The target is bacterial formylmethanofuran dehydrogenase subunit E.

Target sequence: MACKIDETKIQETIAFHGHSCPGLAIGIRAAELALSRLDFTPGANMVCVTETDMCGVDGIQFLTGCTFGKGNLIHKDYGKAGFTFFDRDNEKGFRALFQDDAIQAFEPANGDSERDARTRAIMEADLADLFSVAPVAVPPVRPARILESIICKECGEKVMESRIRRFAGQDLCIPCFSRHEQKI

Starting minibinder sequence: DPFLSLLFSMSDEQREQHRALRKAFYKQFGDDEAEAKFDVQRELVVRYFAGEITRDEYVAELAKQ

A model of the two together, with the target as the first chain:
């Protein structure tokens, strides 16, 4: 079944990303799935973990309000088109894995390019065909914590305490630590 | 879809009301029953914010499902 997000909102998402593409369409459909299954309230206590950094992540950010800057979009660099959405208030979530073969039989109809046909196919397909969905019962991230800043002993820059490394009894930022921990 | 359109058009006050409705829904029914009632709950939320039903009517109708 075709995407249930309003055409106006789809066009705003395309404008936010800068162009229309198959990757953005995947992200729009993943966001549709999240909003439909978890009824996300934008800005709510929701989290997305993306296993890739492709164009679709812009669609997810724009439509769900899970963004890198708010800290409720987390990237795990596994190279998989897998997206986990979790409602931290109600402790419910799921992982959606994009199924590349769901749309391979779709022939171009109105667009002249394979890229446009693929985009349209993704937007028109059933969500159940596009994604393999598995429930997630535990938060994919830890609760947010208020962290202090610590001064790197070597460069003097402020660093969030979770990113400090101990070396020779001193607190160092990761770049300063890395210059000293060379085993090769 | 009327529910998705509502989500994108909610005021800040409506968002807080919806969050409260959703928390109460999962608290009242637990996981399995809430899953079975999910589509009906969404339809009732649309009617509630449209002014077609009251909070008491929303609660009463949801309990029948």
């Amino acid at each position: 079944m075709a995407c249930k997000i309003d055409e106006t909102k789809i066009q705003e998402t395309i404008a936010f990303h800068g162009h229309s593409c198959p990757g953005l369409a995947i992200g729009i459909r993943a966001a549709e799935l999240a909003l439909s299954r978890l009824d996300f309230t934008p800005g709510a206590n929701m989290v997305c973990v993306t296993e890739t950094d492709m164009c679709g992540v812009d669609g997810i950010q724009f439509l769900t309000g899970c963004t890198f800057g708010k800290g409720n979009l987390i990237h795990k660099d596994y190279g998989k088109a897998g997206f986990t959405f979790f409602d931290r208030d109600n402790e419910k979530g799921f992982r959606a894995l994009f199924q590349d073969d769901a749309i391979q039989a779709f022939e171009p109809a109105n667009g002249d390019s394979e890229r446009d046909a693929r985009t349209r196919a993704i937007m028109e397909a059933d969500l159940a065909d596009l994604f393999s969905v598995a429930p997630v019962a535990v938060p994919p991230v830890r609760p947010a914590r208020i962290l202090e800043s610590i001064i790197c002993k070597e460069c003097g820059e402020k660093v969030m305490e979770s990113r400090i490394r101990r070396f020779a009894g001193q607190d160092l930022c990761i770049p300063c630590f890395s210059r000293h921990e060379q085993k090769i | 879809d009327p529910f998705l359109s509502l989500l994108f058009s909610m005021s800040d006050e409506q968002r807080e009301q919806h969050r409260a409705l959703r928390k109460a829904f999962y608290k009242q029914f637990g996981d399995d029953e809430a899953e079975a009632k999910f589509d009906v709950q969404r339809e009732l939320v649309v009617r509630y914010f449209a002014g077609e039903i009251t909070r008491d009517e929303y609660v009463a109708e949801l309990a029948k499902q």

All structures and binding effects described here are computed predictions, not experimental measurements.

## Design 1: Tyr26Asn

Tyr26Asn is predicted to leave the stability of the complex about unchanged. In the binder's second helix, Tyr26 rests against target Asn90 and Lys92, whereas the smaller asparagine only grazes target Asp39 and Asn90. Some contacts elsewhere also lapse, at no evident cost. The starting design remains the parent, the best design so far and the basis for further replacements.

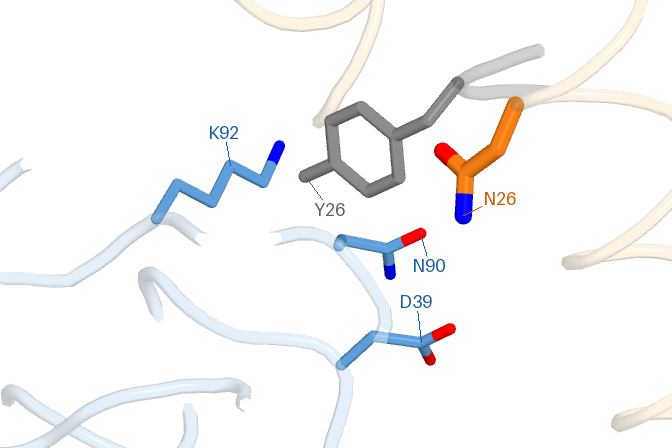
Tyr26Asn, with the old side chain in gray, the new one in orange, and target Asp39, Asn90 and Lys92 in blue. Throughout, dashed lines are the polar contacts of just the one model drawn; the text counts only contacts that most of the models share.

## Design 2: Gln41His

Relative to the parent, Gln41His seems to disfavor complex formation in the model. Binder Gln41, in the third helix, has no persistent contact with the target, and the variant cannot be placed reliably, so contacts do not explain the loss.

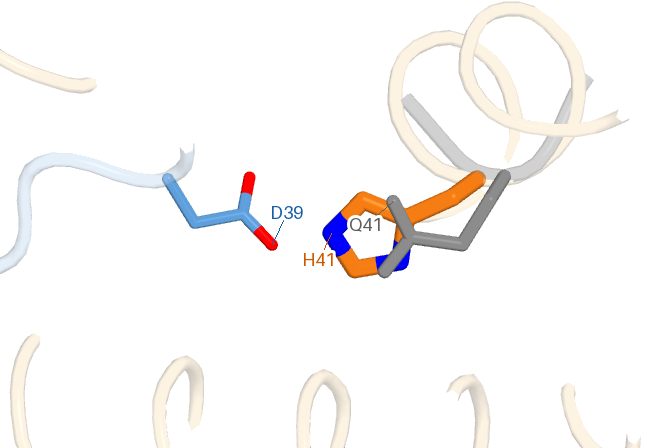
Gln41His, shown with target Asp39.

## Design 3: Phe8Ile/Arg22Glu/Phe38Ile

Owing to Phe8Ile/Arg22Glu/Phe38Ile, the complex is expected to weaken. In the parent, Phe8 of the first helix lies against target Lys9, Leu35 and Leu63, Arg22 against target Asp39, and Phe38 against target Ser36 and Arg37. The variant's position is uncertain, but losing aromatic surface and bringing an acid near an aspartate could both contribute.

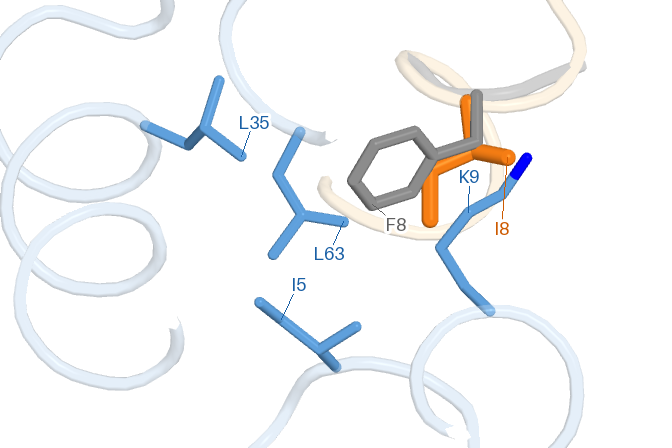
Phe8Ile, overlaid on the parent's pose, with target Ile5, Lys9, Leu35 and Leu63.

## Design 4: Phe8Glu

Phe8Glu is predicted to destabilize the complex. No dependable binding geometry emerges. The binder's ring had covered target Leu35 and Leu63, and a carboxylate probably suits this nonpolar patch poorly because it is costly to remove from water, even with target Lys9 nearby.

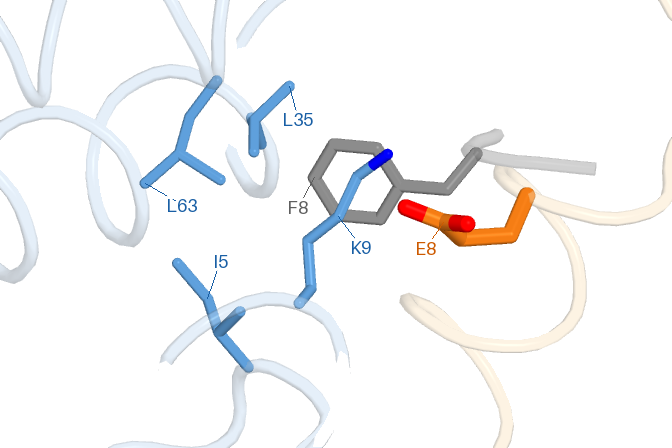
Phe8Glu, shown with target Ile5, Lys9, Leu35 and Leu63.

## Design 5: Pro2Glu/Phe8Tyr/Lys23Arg

Compared with the parent, Pro2Glu/Phe8Tyr/Lys23Arg is predicted to disfavor association. Binder Pro2 makes no lasting contact, Lys23 only brushes target Asp89 and Asn90, and tyrosine adds a hydroxyl to the ring facing the target's leucines. Without a trustworthy arrangement for the variant, none of the replacements can be singled out.

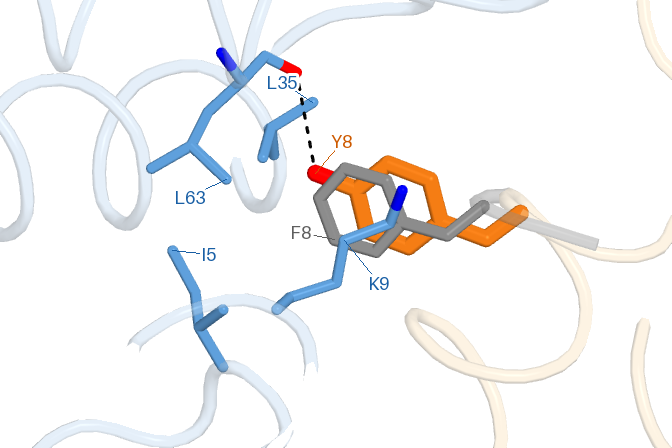
Phe8Tyr, shown with target Ile5, Lys9, Leu35 and Leu63.

## Design 6: Asp1Asn

With Asp1Asn, the modelled complex weakens. The binder's N-terminal Asp1 lies against target Lys4, and their backbones share a hydrogen bond. Asparagine keeps the shape but removes the negative charge, which suggests that attraction to the lysine matters, although the variant's contacts are unresolved.

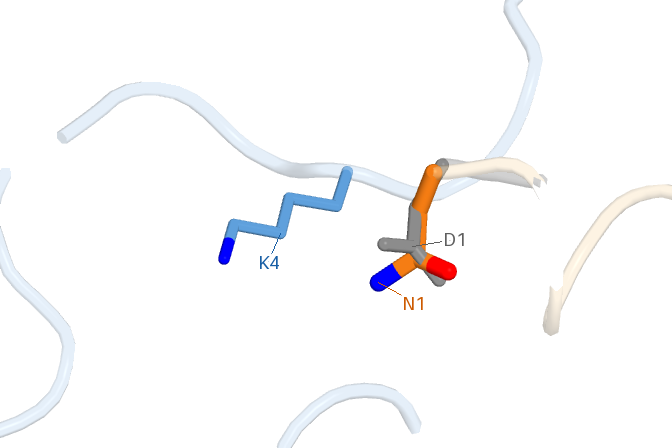
Asp1Asn, overlaid on the parent's pose, with target Lys4.

## Design 7: Asp1Leu/Glu16Gln/Ala34Ser

Asp1Leu/Glu16Gln/Ala34Ser destabilizes the computed complex. Of the replaced binder residues, only Asp1 engages the target consistently. Losing its charge beside target Lys4 is again a plausible cause, but the variant has no reliable placement and the other replacements may contribute.

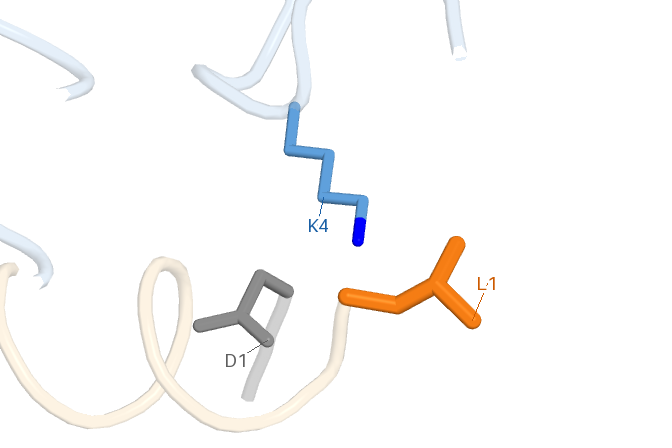
Asp1Leu, shown with target Lys4.

## Design 8: Phe8Asn/Lys23Arg/Glu43Arg

Relative to the parent, Phe8Asn/Lys23Arg/Glu43Arg is expected to disfavor complex formation. Binder Lys23 is marginal to the interface and Glu43 has no regular partner there. Suspicion therefore falls on the small, polar asparagine replacing the ring against target Leu35 and Leu63, though the model cannot settle how this variant docks.

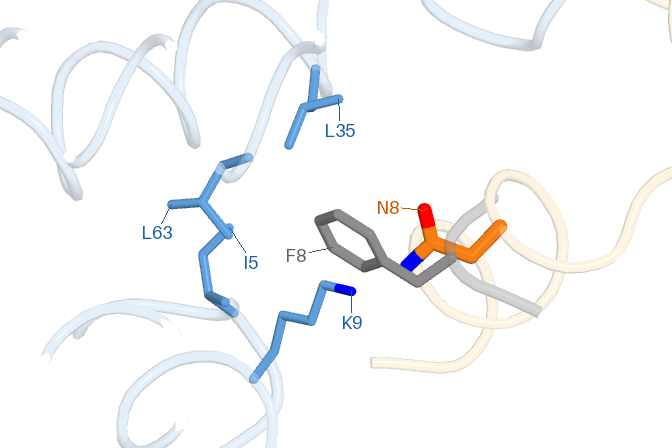
Phe8Asn, shown with target Ile5, Lys9, Leu35 and Leu63.

## Design 9: Gln28His/Glu33Leu/Ala34Ser

Owing to Gln28His/Glu33Leu/Ala34Ser, the predicted complex strengthens, and this design becomes the parent. In the loop between the binder's second and third helices, Leu33 now leans on target Lys92, where Glu33 had no stable contact. Binder positions 28 and 34 remain without steady partners.

Elsewhere, the backbone of binder Gly30 gains a hydrogen bond to target Lys92, binder Arg19 a salt bridge to target Asp39, and binder Tyr26 a hydrogen bond to the backbone of target Arg37. Binder His18 loses its hydrogen bond to target Asp39, and binder Phe38 its contact with target Ser36. Leucine may suit the lysine's long hydrocarbon stem, but the gain can be credited only to the replacements together.

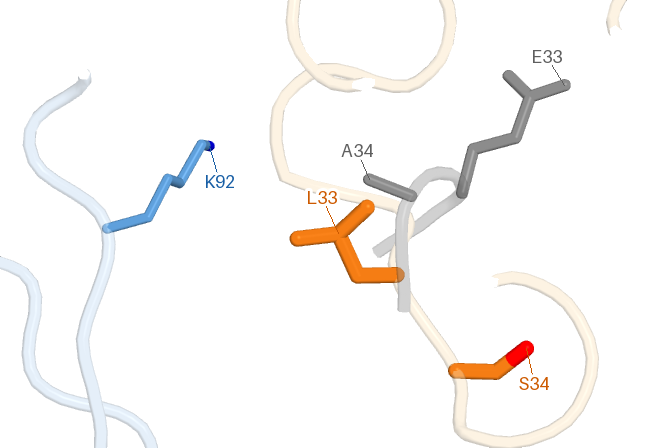
Glu33Leu and Ala34Ser with target Lys92, the old binder superimposed on the new pose.

## Design 10: Phe8Tyr

Phe8Tyr leaves the predicted stability essentially unchanged and is not carried forward. The binder's ring still meets target Lys9 and Leu35, while packing against target Leu63 gives way to a hydrogen bond with its backbone. Tyrosine is apparently tolerated in this parent because the ring survives and the hydroxyl finds a partner.

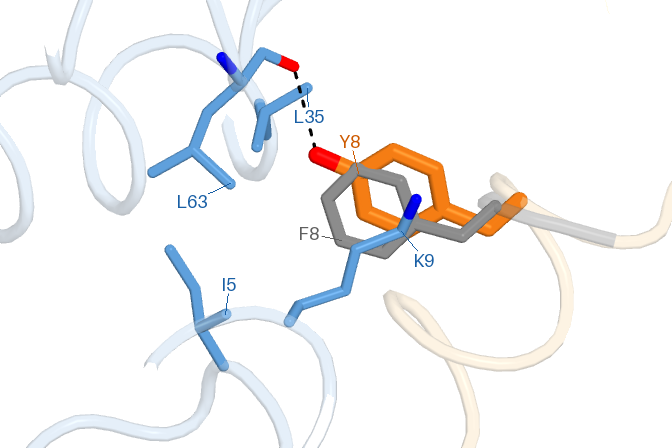
Phe8Tyr, shown with target Ile5, Lys9, Leu35 and Leu63.

## Design 11: Asp1Glu/Leu4Ala/His18Tyr

Against the parent, Asp1Glu/Leu4Ala/His18Tyr seems to disfavor association strongly in the model. Binder Leu4, in the first helix, nestles among target Lys4, Ile5 and Leu35, a space alanine is probably too short to fill. Glutamate preserves the charge at binder position 1, and His18 only skims target Asp39 and Thr41. The lost leucine is thus a likely cause, although it is not isolated and the variant's geometry is undetermined.

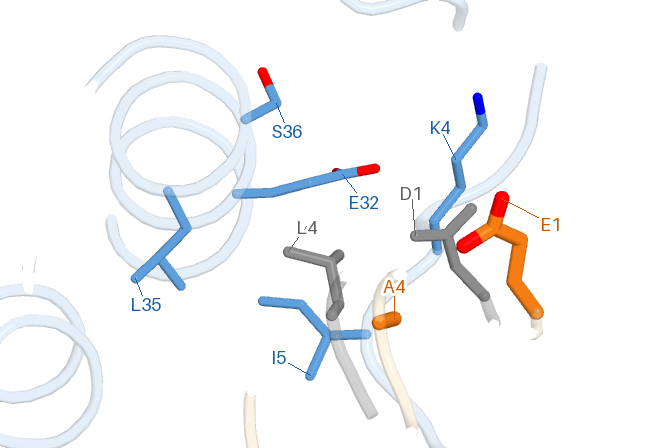
Leu4Ala and Asp1Glu, with target Lys4, Ile5, Glu32, Leu35 and Ser36.

## Design 12: Leu4His/Phe8Tyr/Asp31Pro

With Leu4His/Phe8Tyr/Asp31Pro, the complex is predicted to weaken. No convincing bound arrangement is found. Tyrosine alone is tolerated, which points toward the other replacements: histidine brings polarity to the nonpolar site of binder Leu4, and proline removes the salt bridge from binder Asp31 to target Lys92 while constraining the loop.

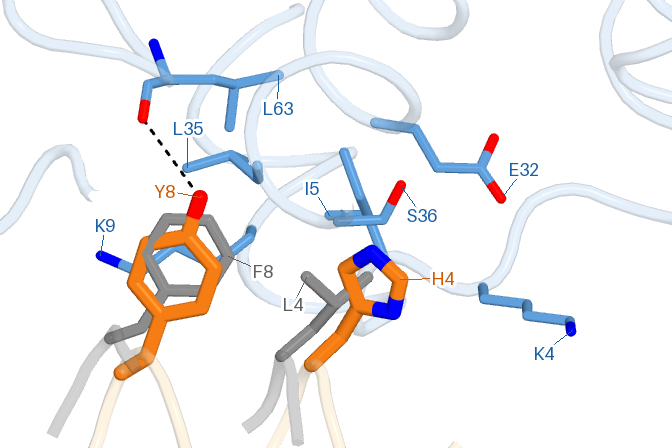
Leu4His and Phe8Tyr, with target Lys4, Ile5, Lys9, Glu32, Leu35, Ser36 and Leu63.

## Design 13: Gln41Phe

Gln41Phe is predicted to stabilize the complex greatly, and this design becomes the parent. Neither side chain contacts the target consistently, so direct contacts do not explain the gain. Elsewhere, binder His18 settles against target Asp39 and binder Lys23 hydrogen-bonds to target Asn90, while binder Tyr26 loses its bond to the backbone of target Arg37. Phenylalanine may improve packing within the binder and so position the second helix. The unfavorable histidine in Design 2, albeit on an earlier parent, suggests that hydrophobicity matters more than a ring as such.

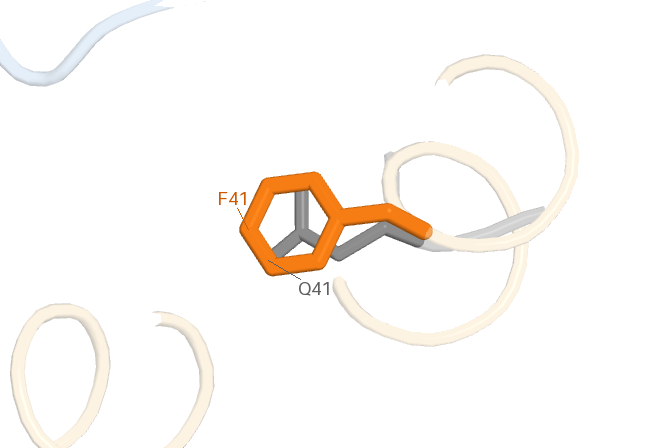
Gln41Phe, with no target residue near enough to be drawn.

## Design 14: Asp1Lys/Leu4Val/Leu33Phe

Relative to the new parent, Asp1Lys/Leu4Val/Leu33Phe is expected to disfavor complex formation sharply. Binder positions 1 and 4 both lose hold of target Lys4, although valine still reaches target Ile5 and Leu35. Binder Phe33 keeps the contact with target Lys92. Repulsion between lysines and the shorter reach of valine plausibly loosen the binder's N-terminal end.

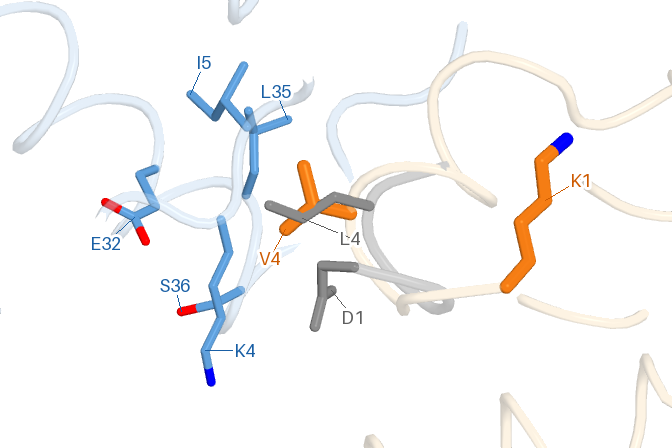
Leu4Val and Asp1Lys, with target Lys4, Ile5, Glu32, Leu35 and Ser36.

## Design 15: Met10Leu

After Met10Leu, the modelled complex stays about as stable as before, and the parent is retained. Binder Met10, in the loop after the first helix, scarcely reaches target Thr41, and leucine makes no sustained contact. The position appears peripheral, even though binder Phe8 loses its packing against target Leu35.

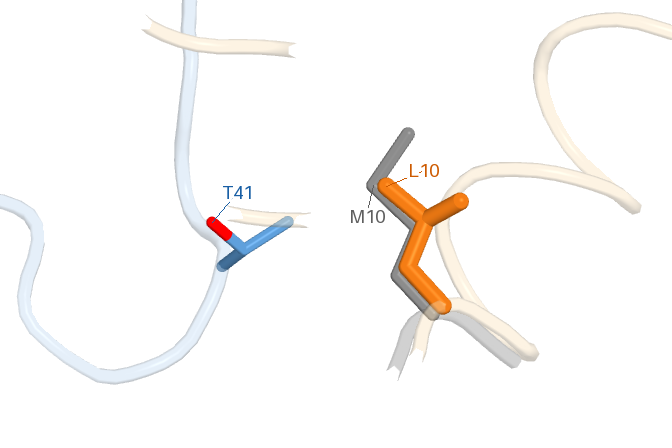
Met10Leu, shown with target Thr41.

## Design 16: Asp1Lys/Leu4Val/Leu33Glu

Asp1Lys/Leu4Val/Leu33Glu severely destabilizes the predicted complex. Binder Lys1 again disengages, and Val4 retains only target Leu35. Binder Glu33 leaves target Lys92 despite their opposite charges, and binder Lys23 loses its hydrogen bond to target Asn90. The large loss shared with Design 14 implicates the common N-terminal replacements without separating them.

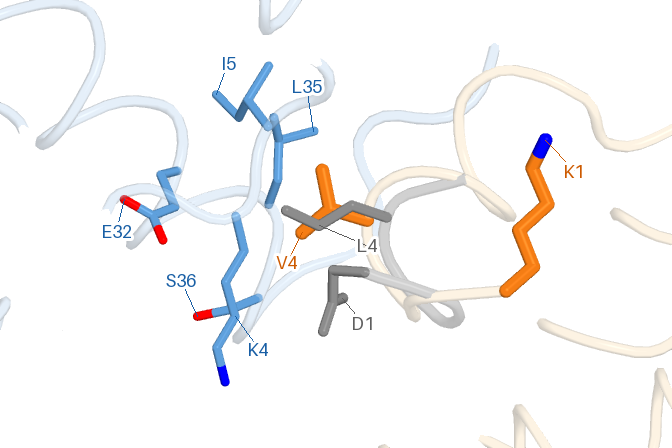
Leu4Val and Asp1Lys, with target Lys4, Ile5, Glu32, Leu35 and Ser36.

## Design 17: Arg22Glu/Tyr26Phe/Asp31Pro

Compared with the parent, Arg22Glu/Tyr26Phe/Asp31Pro is predicted to disfavor association heavily. Binder Arg22, in the second helix, hydrogen-bonds to the backbone of target Arg37 and lies along target Leu38 and Asp39. Glutamate would forfeit that bond and face a like charge, while proline would abolish the salt bridge to target Lys92. Both explanations are tentative, since the variant cannot be positioned with confidence.

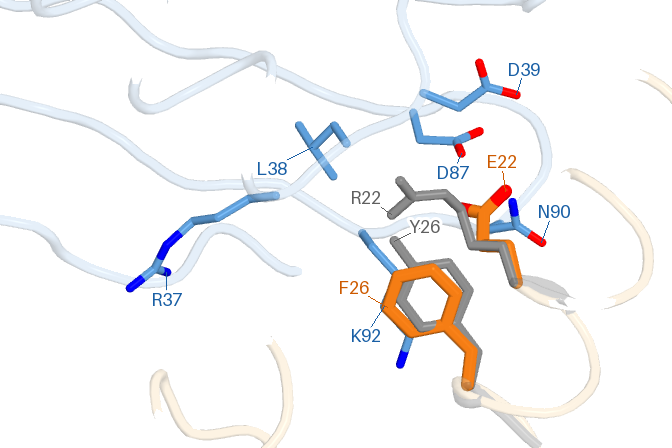
Tyr26Phe and Arg22Glu, overlaid on the parent's pose, with target Arg37, Leu38, Asp39, Asp87, Asn90 and Lys92.

## Design 18: Met10Leu/Arg22Leu/Tyr26Phe

Owing to Met10Leu/Arg22Leu/Tyr26Phe, the computed complex weakens. Binder Leu22 preserves the packing against target Leu38 and Asp39 but not the bond to the backbone of target Arg37. Binder Phe26 keeps target Asn90 and Lys92 and adds Leu38. Binder Phe8 also parts from target Leu35, and binder Lys23 loses its bond to target Asn90. Because Met10Leu alone is roughly neutral, the missing hydrogen bonds are a reasonable explanation.

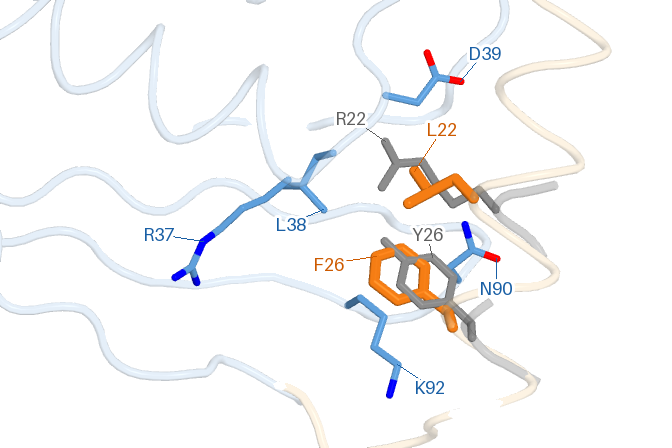
Tyr26Phe and Arg22Leu, with target Arg37, Leu38, Asp39, Asn90 and Lys92.

## What the predictions favor

Design 13 is the best overall. It carries Gln28His/Glu33Leu/Ala34Ser/Gln41Phe and is predicted to bind far better than the starting design.

Final sequence: DPFLSLLFSMSDEQREQHRALRKAFYKHFGDDLSEAKFDVFRELVVRYFAGEITRDEYVAELAKQ

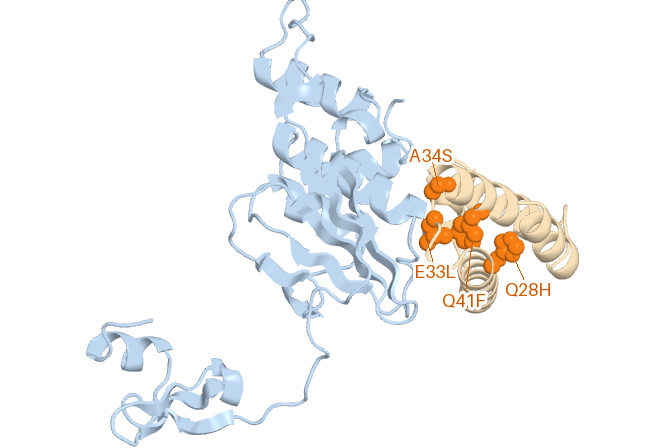
The final complex, with the target pale blue, the binder pale orange and side chains that differ from the start as orange spheres.

At the binder's N-terminal end, the predictions favor aspartate at position 1 beside target Lys4, leucine at 4 against target Ile5 and Leu35, and phenylalanine or tyrosine at 8 against target Lys9 and Leu35. In the second helix, they favor basic hydrogen-bond donors: binder Arg19 and Arg22 engage the target segment around Asp39, and binder Lys23 reaches target Asn90, though none is tested alone. Target Lys92 is best met by the binder's acidic Asp31, the Gly30 backbone and nonpolar Leu33. Away from direct contact, phenylalanine is strongly preferred at binder position 41.

The replacements to avoid, several judged only in combination, are neutral or positive residues at binder position 1, smaller or polar ones at 4, nonaromatic ones at 8, glutamate or leucine at 22, proline at 31 and histidine at 41.